# Fitting a helical minibinder to an archaeal PEP-utilising enzyme mobile domain

A surface that mixes greasy and polar side chains poses a double problem: a binder must cover the hydrophobic atoms without stranding nearby charges and hydrogen-bonding groups. The target here, an archaeal PEP-utilising enzyme mobile domain-containing protein, presented such a surface to a 67-residue minibinder.

Target sequence: MKANKIIQSGMCVCPGTARGFIRFFRQNERYGKEDIVVMESWLTQQVMAAKGAGALLSKTGGLTSHASIIARELQIPAIVSVDIQSLEKSQEVIVEAEEEQITIL

Starting binder: SSEEVERLVERQREVARRFIRSGPFNSEEYERELDELVRRYQRAHDEWARREEEEHRRRRRRRRGGR

Backbone model:
């Protein structure tokens, strides 16, 4: 039996739980609830462009940033200041934002 | 105060809702409007604090002058 990897990292800016597949943010792409979108920068335009995603994970950002207000209004689970080095495209993960935890399945 | 913080948070969310609904999303204009909103609240708080300090000084001067 193989144990899942658990990443305990970051700060929750919008609560919620999502299960999906890792995708790294790219401009002019559309996202759905099966997408866990990973960003290197926590910017208002990027959060808005990721509308529809199941969850957002960002290397940078803070609780009080203007981008975090957008995420809360869009009701997209989100963790910022995440150690994203071990995340890879297409990994299936469970994001538990209030626990600040990412489980790699 | 706690009430003032809560009002500021709700107004920031109202601004966000307006910009989310308008299209296309203008992030620079959104951020400018939020910054101005915060400045307005800070100015109101500073003015309130200044009036409270002036009233406190008047009360102290009257007590001393009444002797």
């Amino acid at each position: 039996m193989k144990a899942n990897k658990i990443i305990q990292s970051g700060m929750c800016v919008c609560p919620g739980t999502a299960r999906g597949f890792i995708r790294f943010f790219r401009q002019n792409e559309r996202y759905g609830k099966e997408d866990i979108v990973v960003m290197e920068s926590w910017l208002t335009q990027q959060v808005m462009a990721a509308k529809g995603a199941g969850a957002l994970l960002s290397k940078t950002g803070g609780l009080t940033s203007h981008a975090s207000i957008i995420a809360r209004e869009l009701q997209i689970p989100a963790i910022v200041s995440v150690d994203i080095q071990s995340l890879e495209k297409s990994q299936e993960v469970i994001v538990e934002a209030e626990e600040e935890q990412i489980t790699i399945l | 105060s706690s009430e003032e913080v809560e009002r500021l948070v709700e107004r920031q969310r109202e601004v966000a809702r307006r910009f989310i609904r308008s299209g296309p999303f203008n992030s620079e204009e959104y951020e400018r409007e939020l910054d101005e909103l915060v400045r307005r609240y800070q100015r109101a708080h500073d003015e309130w604090a200044r009036r409270e300090e002036e009233e406190h000084r008047r009360r102290r001067r009257r007590r001393r002058g009444g002797r």

Structures and outcomes alike were computed: a modelled interface, not an assay, decided each verdict.

At the start, the binder's first helix placed Q12 against target I69, paired R13 and R17 with target E73, and set I20 against target I70, E73 and L74. Binder F25 reached from a loop to target T44, M48 and I70, while the second helix covered target T44, Q45 and H66. Each step made several replacements in the best design so far, and replaced positions always belong to the binder.

## Step 1: Q to N at position 12, A to G at position 16

This pair was predicted to be strongly deleterious. In the first helix, Q12 had rested on target I69, and A16 had grazed target I69, I70 and E73. The variant could not be placed reliably, perhaps because both side chains shrank and glycine destabilises helices.

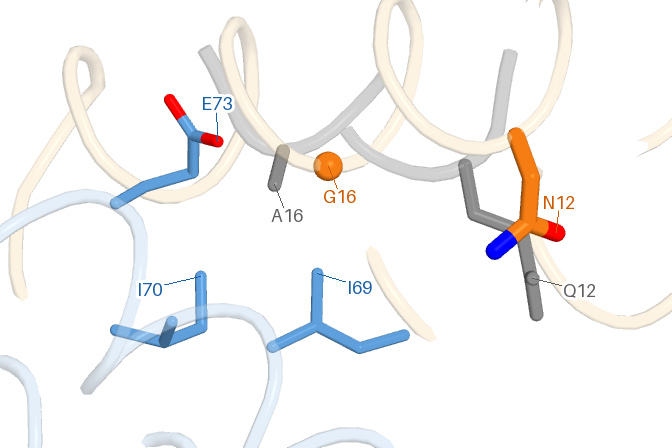
Q to N at position 12 and A to G at position 16 are overlaid on the earlier pose, with old side chains gray, new ones orange, and target I69, I70 and E73 blue. The close-ups each come from a single predicted structure, whose polar contacts are dashed; the text counts only contacts that most of the models share.

## Step 2: V to I at position 38, A to Q at position 49, H to Y at position 56

The predicted effect was severely deleterious, leaving no dependable binding mode. None of these positions in the second and third helices had held steady contact with the target, so the contacts did not explain the loss.

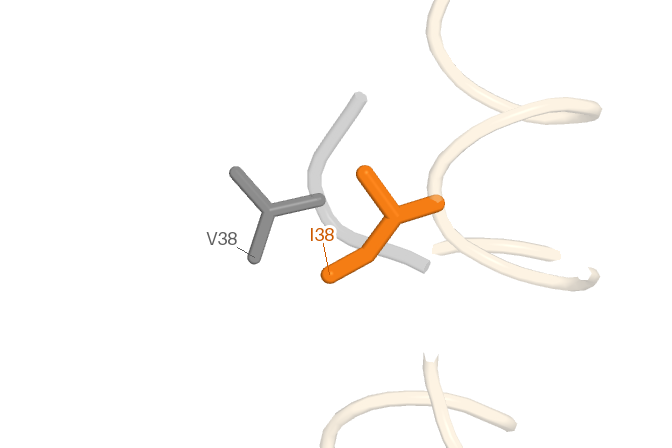
V to I at position 38 is overlaid on the earlier pose, with no target residue nearby.

## Step 3: Q to E at position 12, R to S at position 13, R to L at position 17

Together these were predicted to be highly deleterious. Both arginines that had formed salt bridges with target E73 were removed, and an acid replaced the glutamine beside target I69. Poorer charge complementarity may explain why no credible complex emerged.

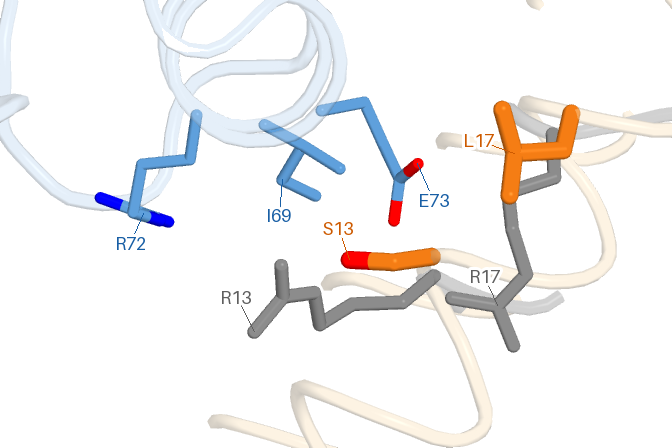
R to S at position 13 and R to L at position 17 appear with target I69, R72 and E73.

## Step 4: R to Q at position 13, Y to Q at position 30, D to L at position 35

A large deleterious effect was predicted, and the binder's placement became uncertain. In the second helix, Y30 had lain across target T44, H66 and I70 and hydrogen-bonded to the H66 backbone, while D35 also bonded to H66. Losing the ring, the carboxylate or the R13 salt bridge could each have contributed.

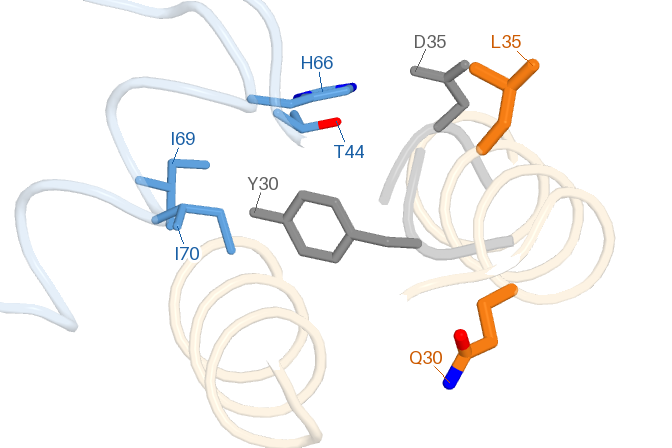
Y to Q at position 30 and D to L at position 35 are overlaid near target T44, H66, I69 and I70.

## Step 5: R to Y at position 13, I to H at position 20, S to Q at position 27

This set was predicted to be strongly deleterious, with no trustworthy pose. It removed a charge facing target E73, put a polar ring where I20 had met target I70 and L74, and lengthened the side chain beside target Q45. Histidine probably suited that greasy patch poorly, though its effect was not isolated.

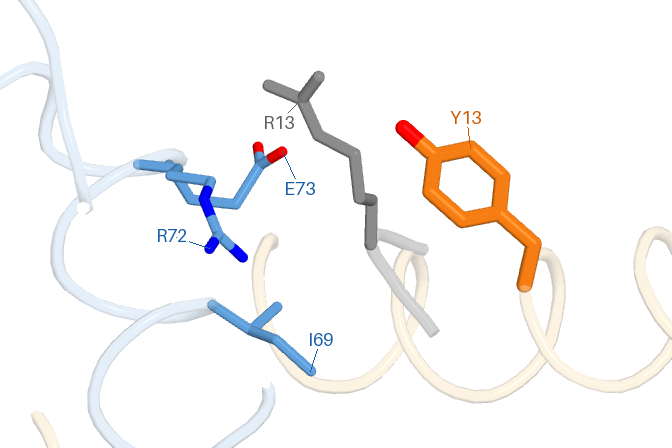
R to Y at position 13 is overlaid beside target I69, R72 and E73.

## Step 6: R to S at position 13, E to L at position 31

The prediction was again sharply deleterious. Binder E31 had hydrogen-bonded to target T44 and leaned against target H66. Leucine's side chain cannot make that bond, nor can serine form a salt bridge with target E73, which may be why the complex was poorly defined.

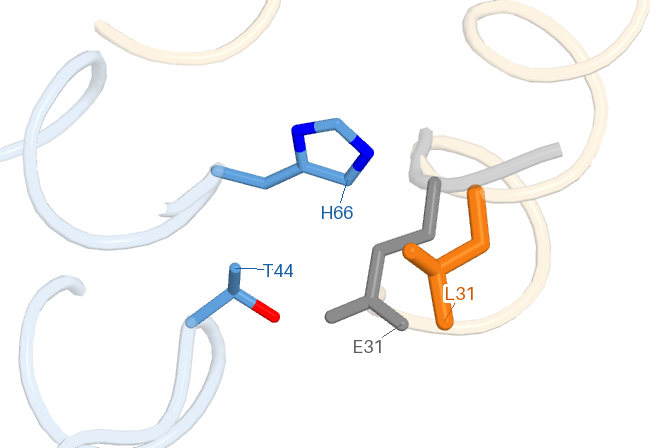
E to L at position 31 is overlaid near target T44 and H66.

## Step 7: R to K at position 13, S to L at position 27

These replacements were predicted to be very deleterious, and the binder found no convincing position. Lysine kept the positive charge but lacked arginine's broad guanidinium group for pairing with target E73. Alternatively, leucine may have been too bulky beside target Q45.

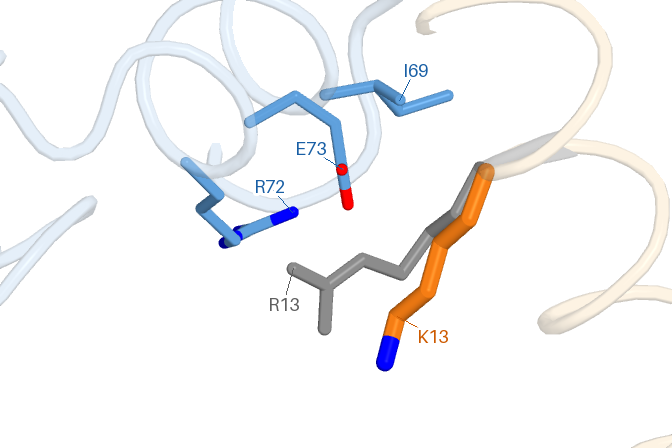
R to K at position 13 appears with target I69, R72 and E73.

## Step 8: F to Y at position 25, D to S at position 35

A strongly deleterious outcome was predicted, without a reliable complex. Tyrosine added a hydroxyl to the loop ring that had nestled against target T44, M48 and I70, where burying a polar group could be costly. Serine may also have been too short to keep D35's hydrogen bond to target H66.

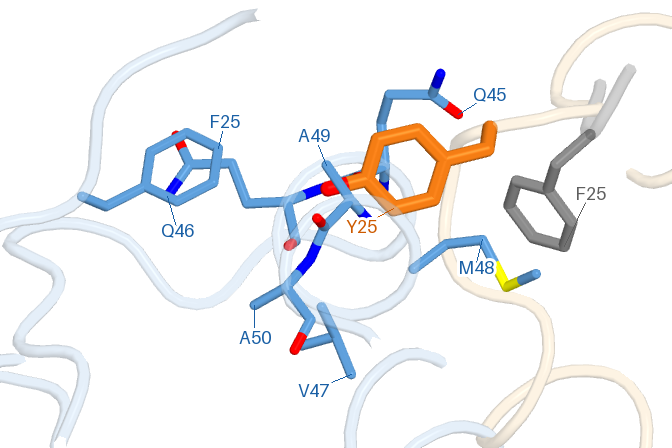
F to Y at binder position 25 is overlaid near the target's own F25 and its stretch from Q45 to A50.

## Step 9: N to S at position 26, L to M at position 34, H to Y at position 56

This combination was predicted to be severely deleterious. Only L34 had made steady contact, against target H66. A more flexible methionine there, or an altered loop at position 26, might account for the uncertain pose.

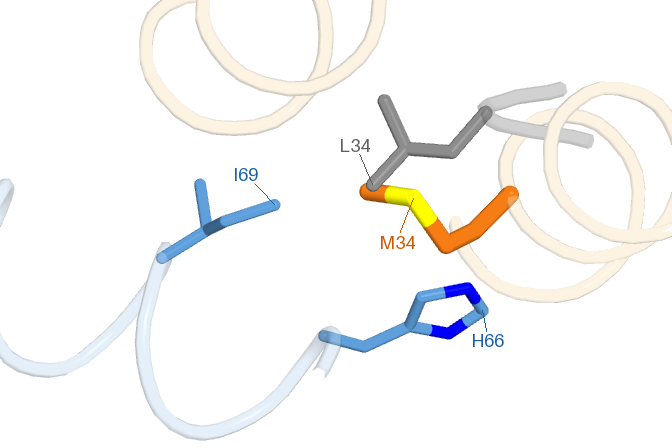
L to M at position 34 appears with target H66 and I69.

## Step 10: Q to M at position 12, R to T at position 17

The pair had a large predicted deleterious effect and gave no dependable arrangement. Methionine could in principle suit target I69, but threonine gave up a salt bridge to target E73 and is a poorer helix former than arginine.

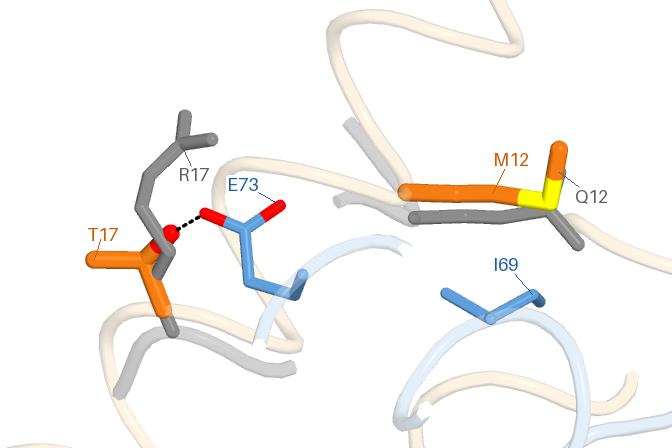
R to T at position 17 and Q to M at position 12 appear with target I69 and E73.

## Step 11: A to I at position 16, I to T at position 20, F to Y at position 25

In combination these were predicted to be highly deleterious. All three positions had bordered target I70. Added bulk at position 16 and new hydroxyls at the others plausibly spoiled this hydrophobic cluster, although the model was too uncertain to show how.

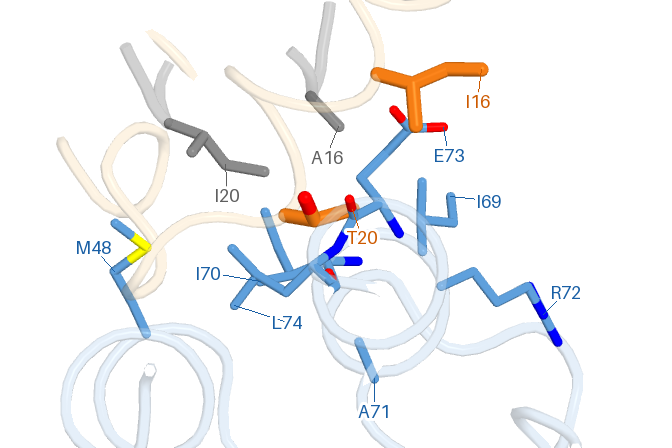
I to T at position 20 and A to I at position 16 are overlaid near target M48 and I69 through L74.

## Step 12: S to N at position 2, Q to M at position 12

Here too the prediction was strongly deleterious, with the binding mode unresolved. Binder S2 had no lasting target contact, so suspicion fell on losing glutamine beside target I69. A greasier side chain is not automatically a better partner for a greasy residue.

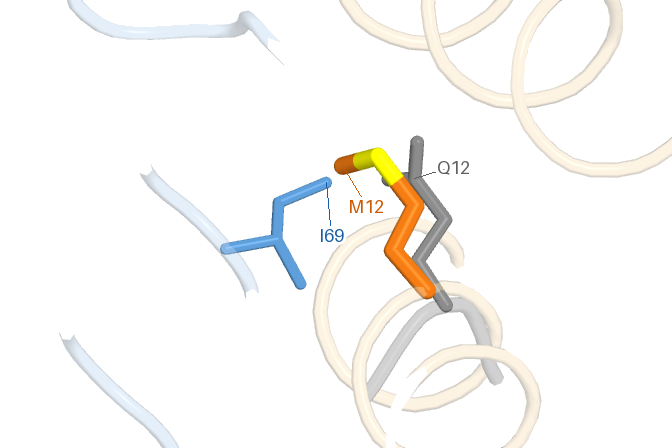
Q to M at position 12 appears beside target I69.

## Step 13: S to A at position 27, E to D at position 31, R to P at position 62

These replacements were predicted to be beneficial. Where serine had touched target Q45, A27 met both Q45 and T44. D31 kept the hydrogen bond to target T44 and the contact with H66, but no longer pressed against T44. P62, in the tail, stayed free of steady contact.

Smaller side chains may have seated the second helix more snugly, but no replacement could be credited alone. All three were carried forward in the new best design so far.

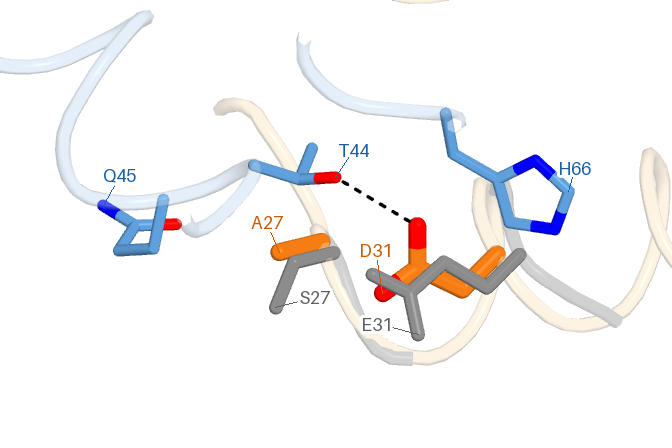
E to D at position 31 and S to A at position 27 appear with target T44, Q45 and H66.

## Step 14: V to I at position 15, V to I at position 38, H to Y at position 56

Against the step 13 design, this set was predicted to be neutral. I38 newly brushed target H66, while positions 15 and 56 still made no steady contact. The interface gained little, and the replacements were not kept.

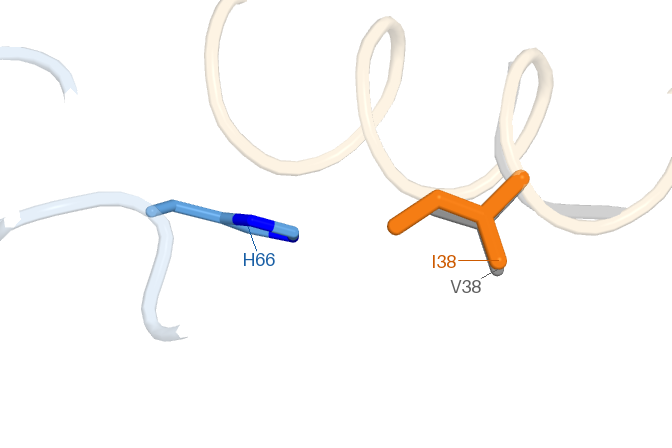
V to I at position 38 appears beside target H66.

## Step 15: A to H at position 27, D to K at position 35

The predicted result was strongly deleterious, and the binder could no longer be placed with confidence. Histidine may have crowded target T44 and Q45, where alanine had fitted. Lysine also replaced a hydrogen-bond acceptor for target H66 with a long, positive donor.

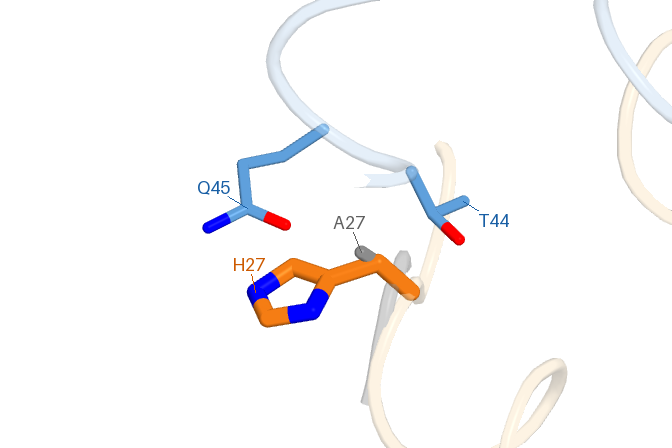
A to H at position 27 appears with target T44 and Q45.

## Step 16: Q to M at position 12, E to Y at position 53, H to Y at position 56

This trio was predicted to be deleterious. M12 lay against target I69 as glutamine had, and neither tyrosine engaged the target. Elsewhere, binder D31 gained a backbone hydrogen bond with target H66, V38 met that histidine, and Y41 reached target T64. These added contacts did not explain the decline, and the step 13 design stood.

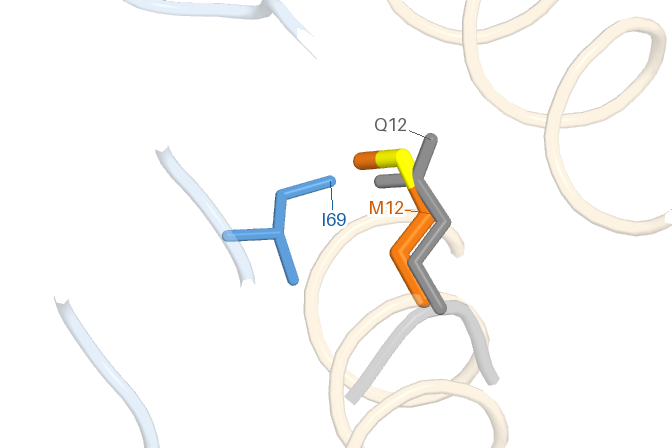
Q to M at position 12 is shown with target I69.

## Step 17: Q to P at position 42, A to Q at position 49

This pair in the third helix was predicted to be strongly beneficial. Unlike alanine, Q49 reached target T64, resting against it and forming a hydrogen bond. Binder W48 also gained contact with target T64 and I69, and binder E52 with target L63.

Position 42 made no steady contact before or after, but proline can bend a helix and may have turned this one toward the target. Q49 had also appeared in the deleterious step 2, so its value probably depended on context. Both replacements were kept in the best design so far.

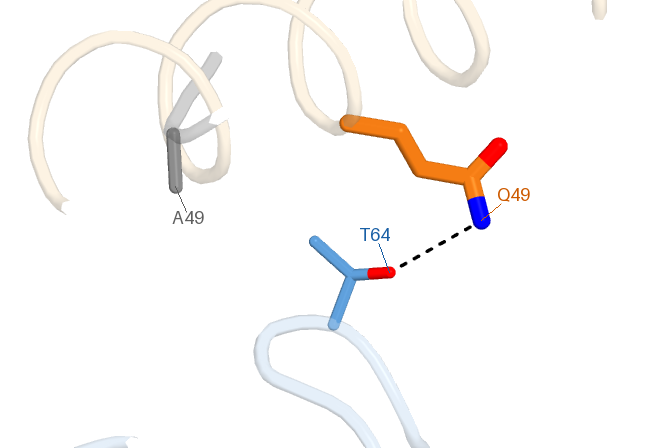
A to Q at position 49 appears beside target T64, with the old binder overlaid on the new pose.

## Step 18: R to Q at position 17, F to Y at position 25, L to V at position 34

Relative to step 17, the predicted effect was deleterious. Q17 still touched target E73, but a hydrogen bond replaced the salt bridge. Y25 lost phenylalanine's contacts with target T44, M48 and I70, while V34 stayed against target H66. Both the lost charge and the disengaged ring may have mattered.

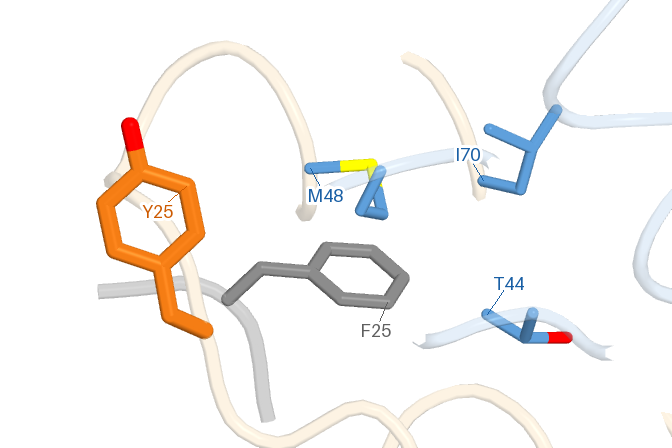
F to Y at position 25 appears with target T44, M48 and I70.

## Step 19: F to Y at position 25, L to E at position 34

This pair was likewise predicted to be deleterious and was discarded. E34 remained against target H66, but Y25 again left the hydrophobic patch. The repetition suggested that the hydroxyl was unwelcome there, although the new charge at position 34 could have shared the blame.

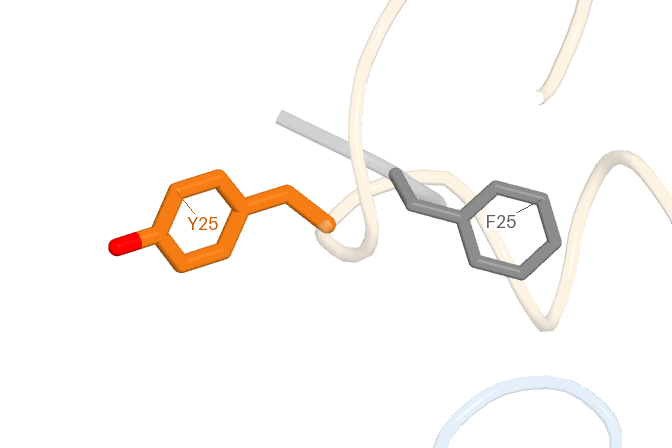
F to Y at position 25 is shown with the old binder overlaid on the new pose and no target residue nearby.

## The resulting design

The best design overall came from step 17 and was predicted to be far better than the start. It carried A27, D31 and P62 from step 13, together with P42 and Q49.

Final binder: SSEEVERLVERQREVARRFIRSGPFNAEEYDRELDELVRRYPRAHDEWQRREEEEHRRRRRPRRGGR

In its confidently modelled interface, binder H56 also touched target M11 and hydrogen-bonded to target E100, which formed a salt bridge with binder R60.

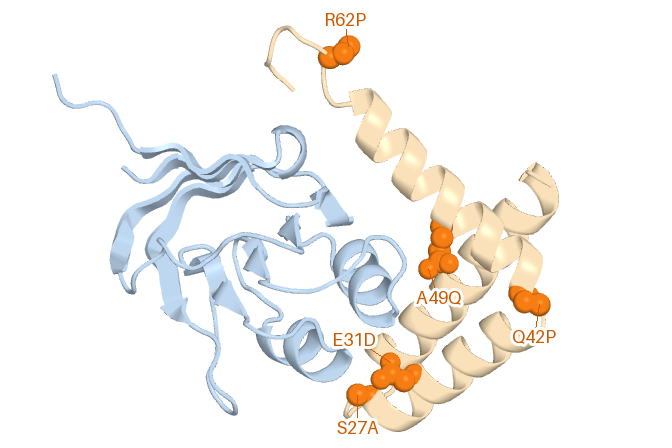
The whole complex shows the target in pale blue, the binder in pale orange, and side chains differing from the start as orange spheres.

## What this target wants from a binder

The predictions favored a hydrophobic centre with matched polar partners around it. Binder I20, F25 and Y30 supplied aliphatic and aromatic surfaces around target I70, with Q12 against target I69 and L34 against target H66. Arginines at positions 13 and 17 paired with target E73, and aspartates at positions 31 and 35 hydrogen-bonded to target T44 and H66. A small alanine suited position 27. The largest predicted gain came with P42 and Q49 together, as binder W48, Q49 and E52 extended the interface over target L63 and T64.

The predictions disfavored variants with polar groups at positions 20 or 25, bulk at position 27, or replacement of Q12, R13, R17, Y30, L34 or D35. Because replacements always came in groups, these preferences remain inferences, best supported where they recurred: keeping arginine at position 13, glutamine at position 12 and phenylalanine rather than tyrosine at position 25.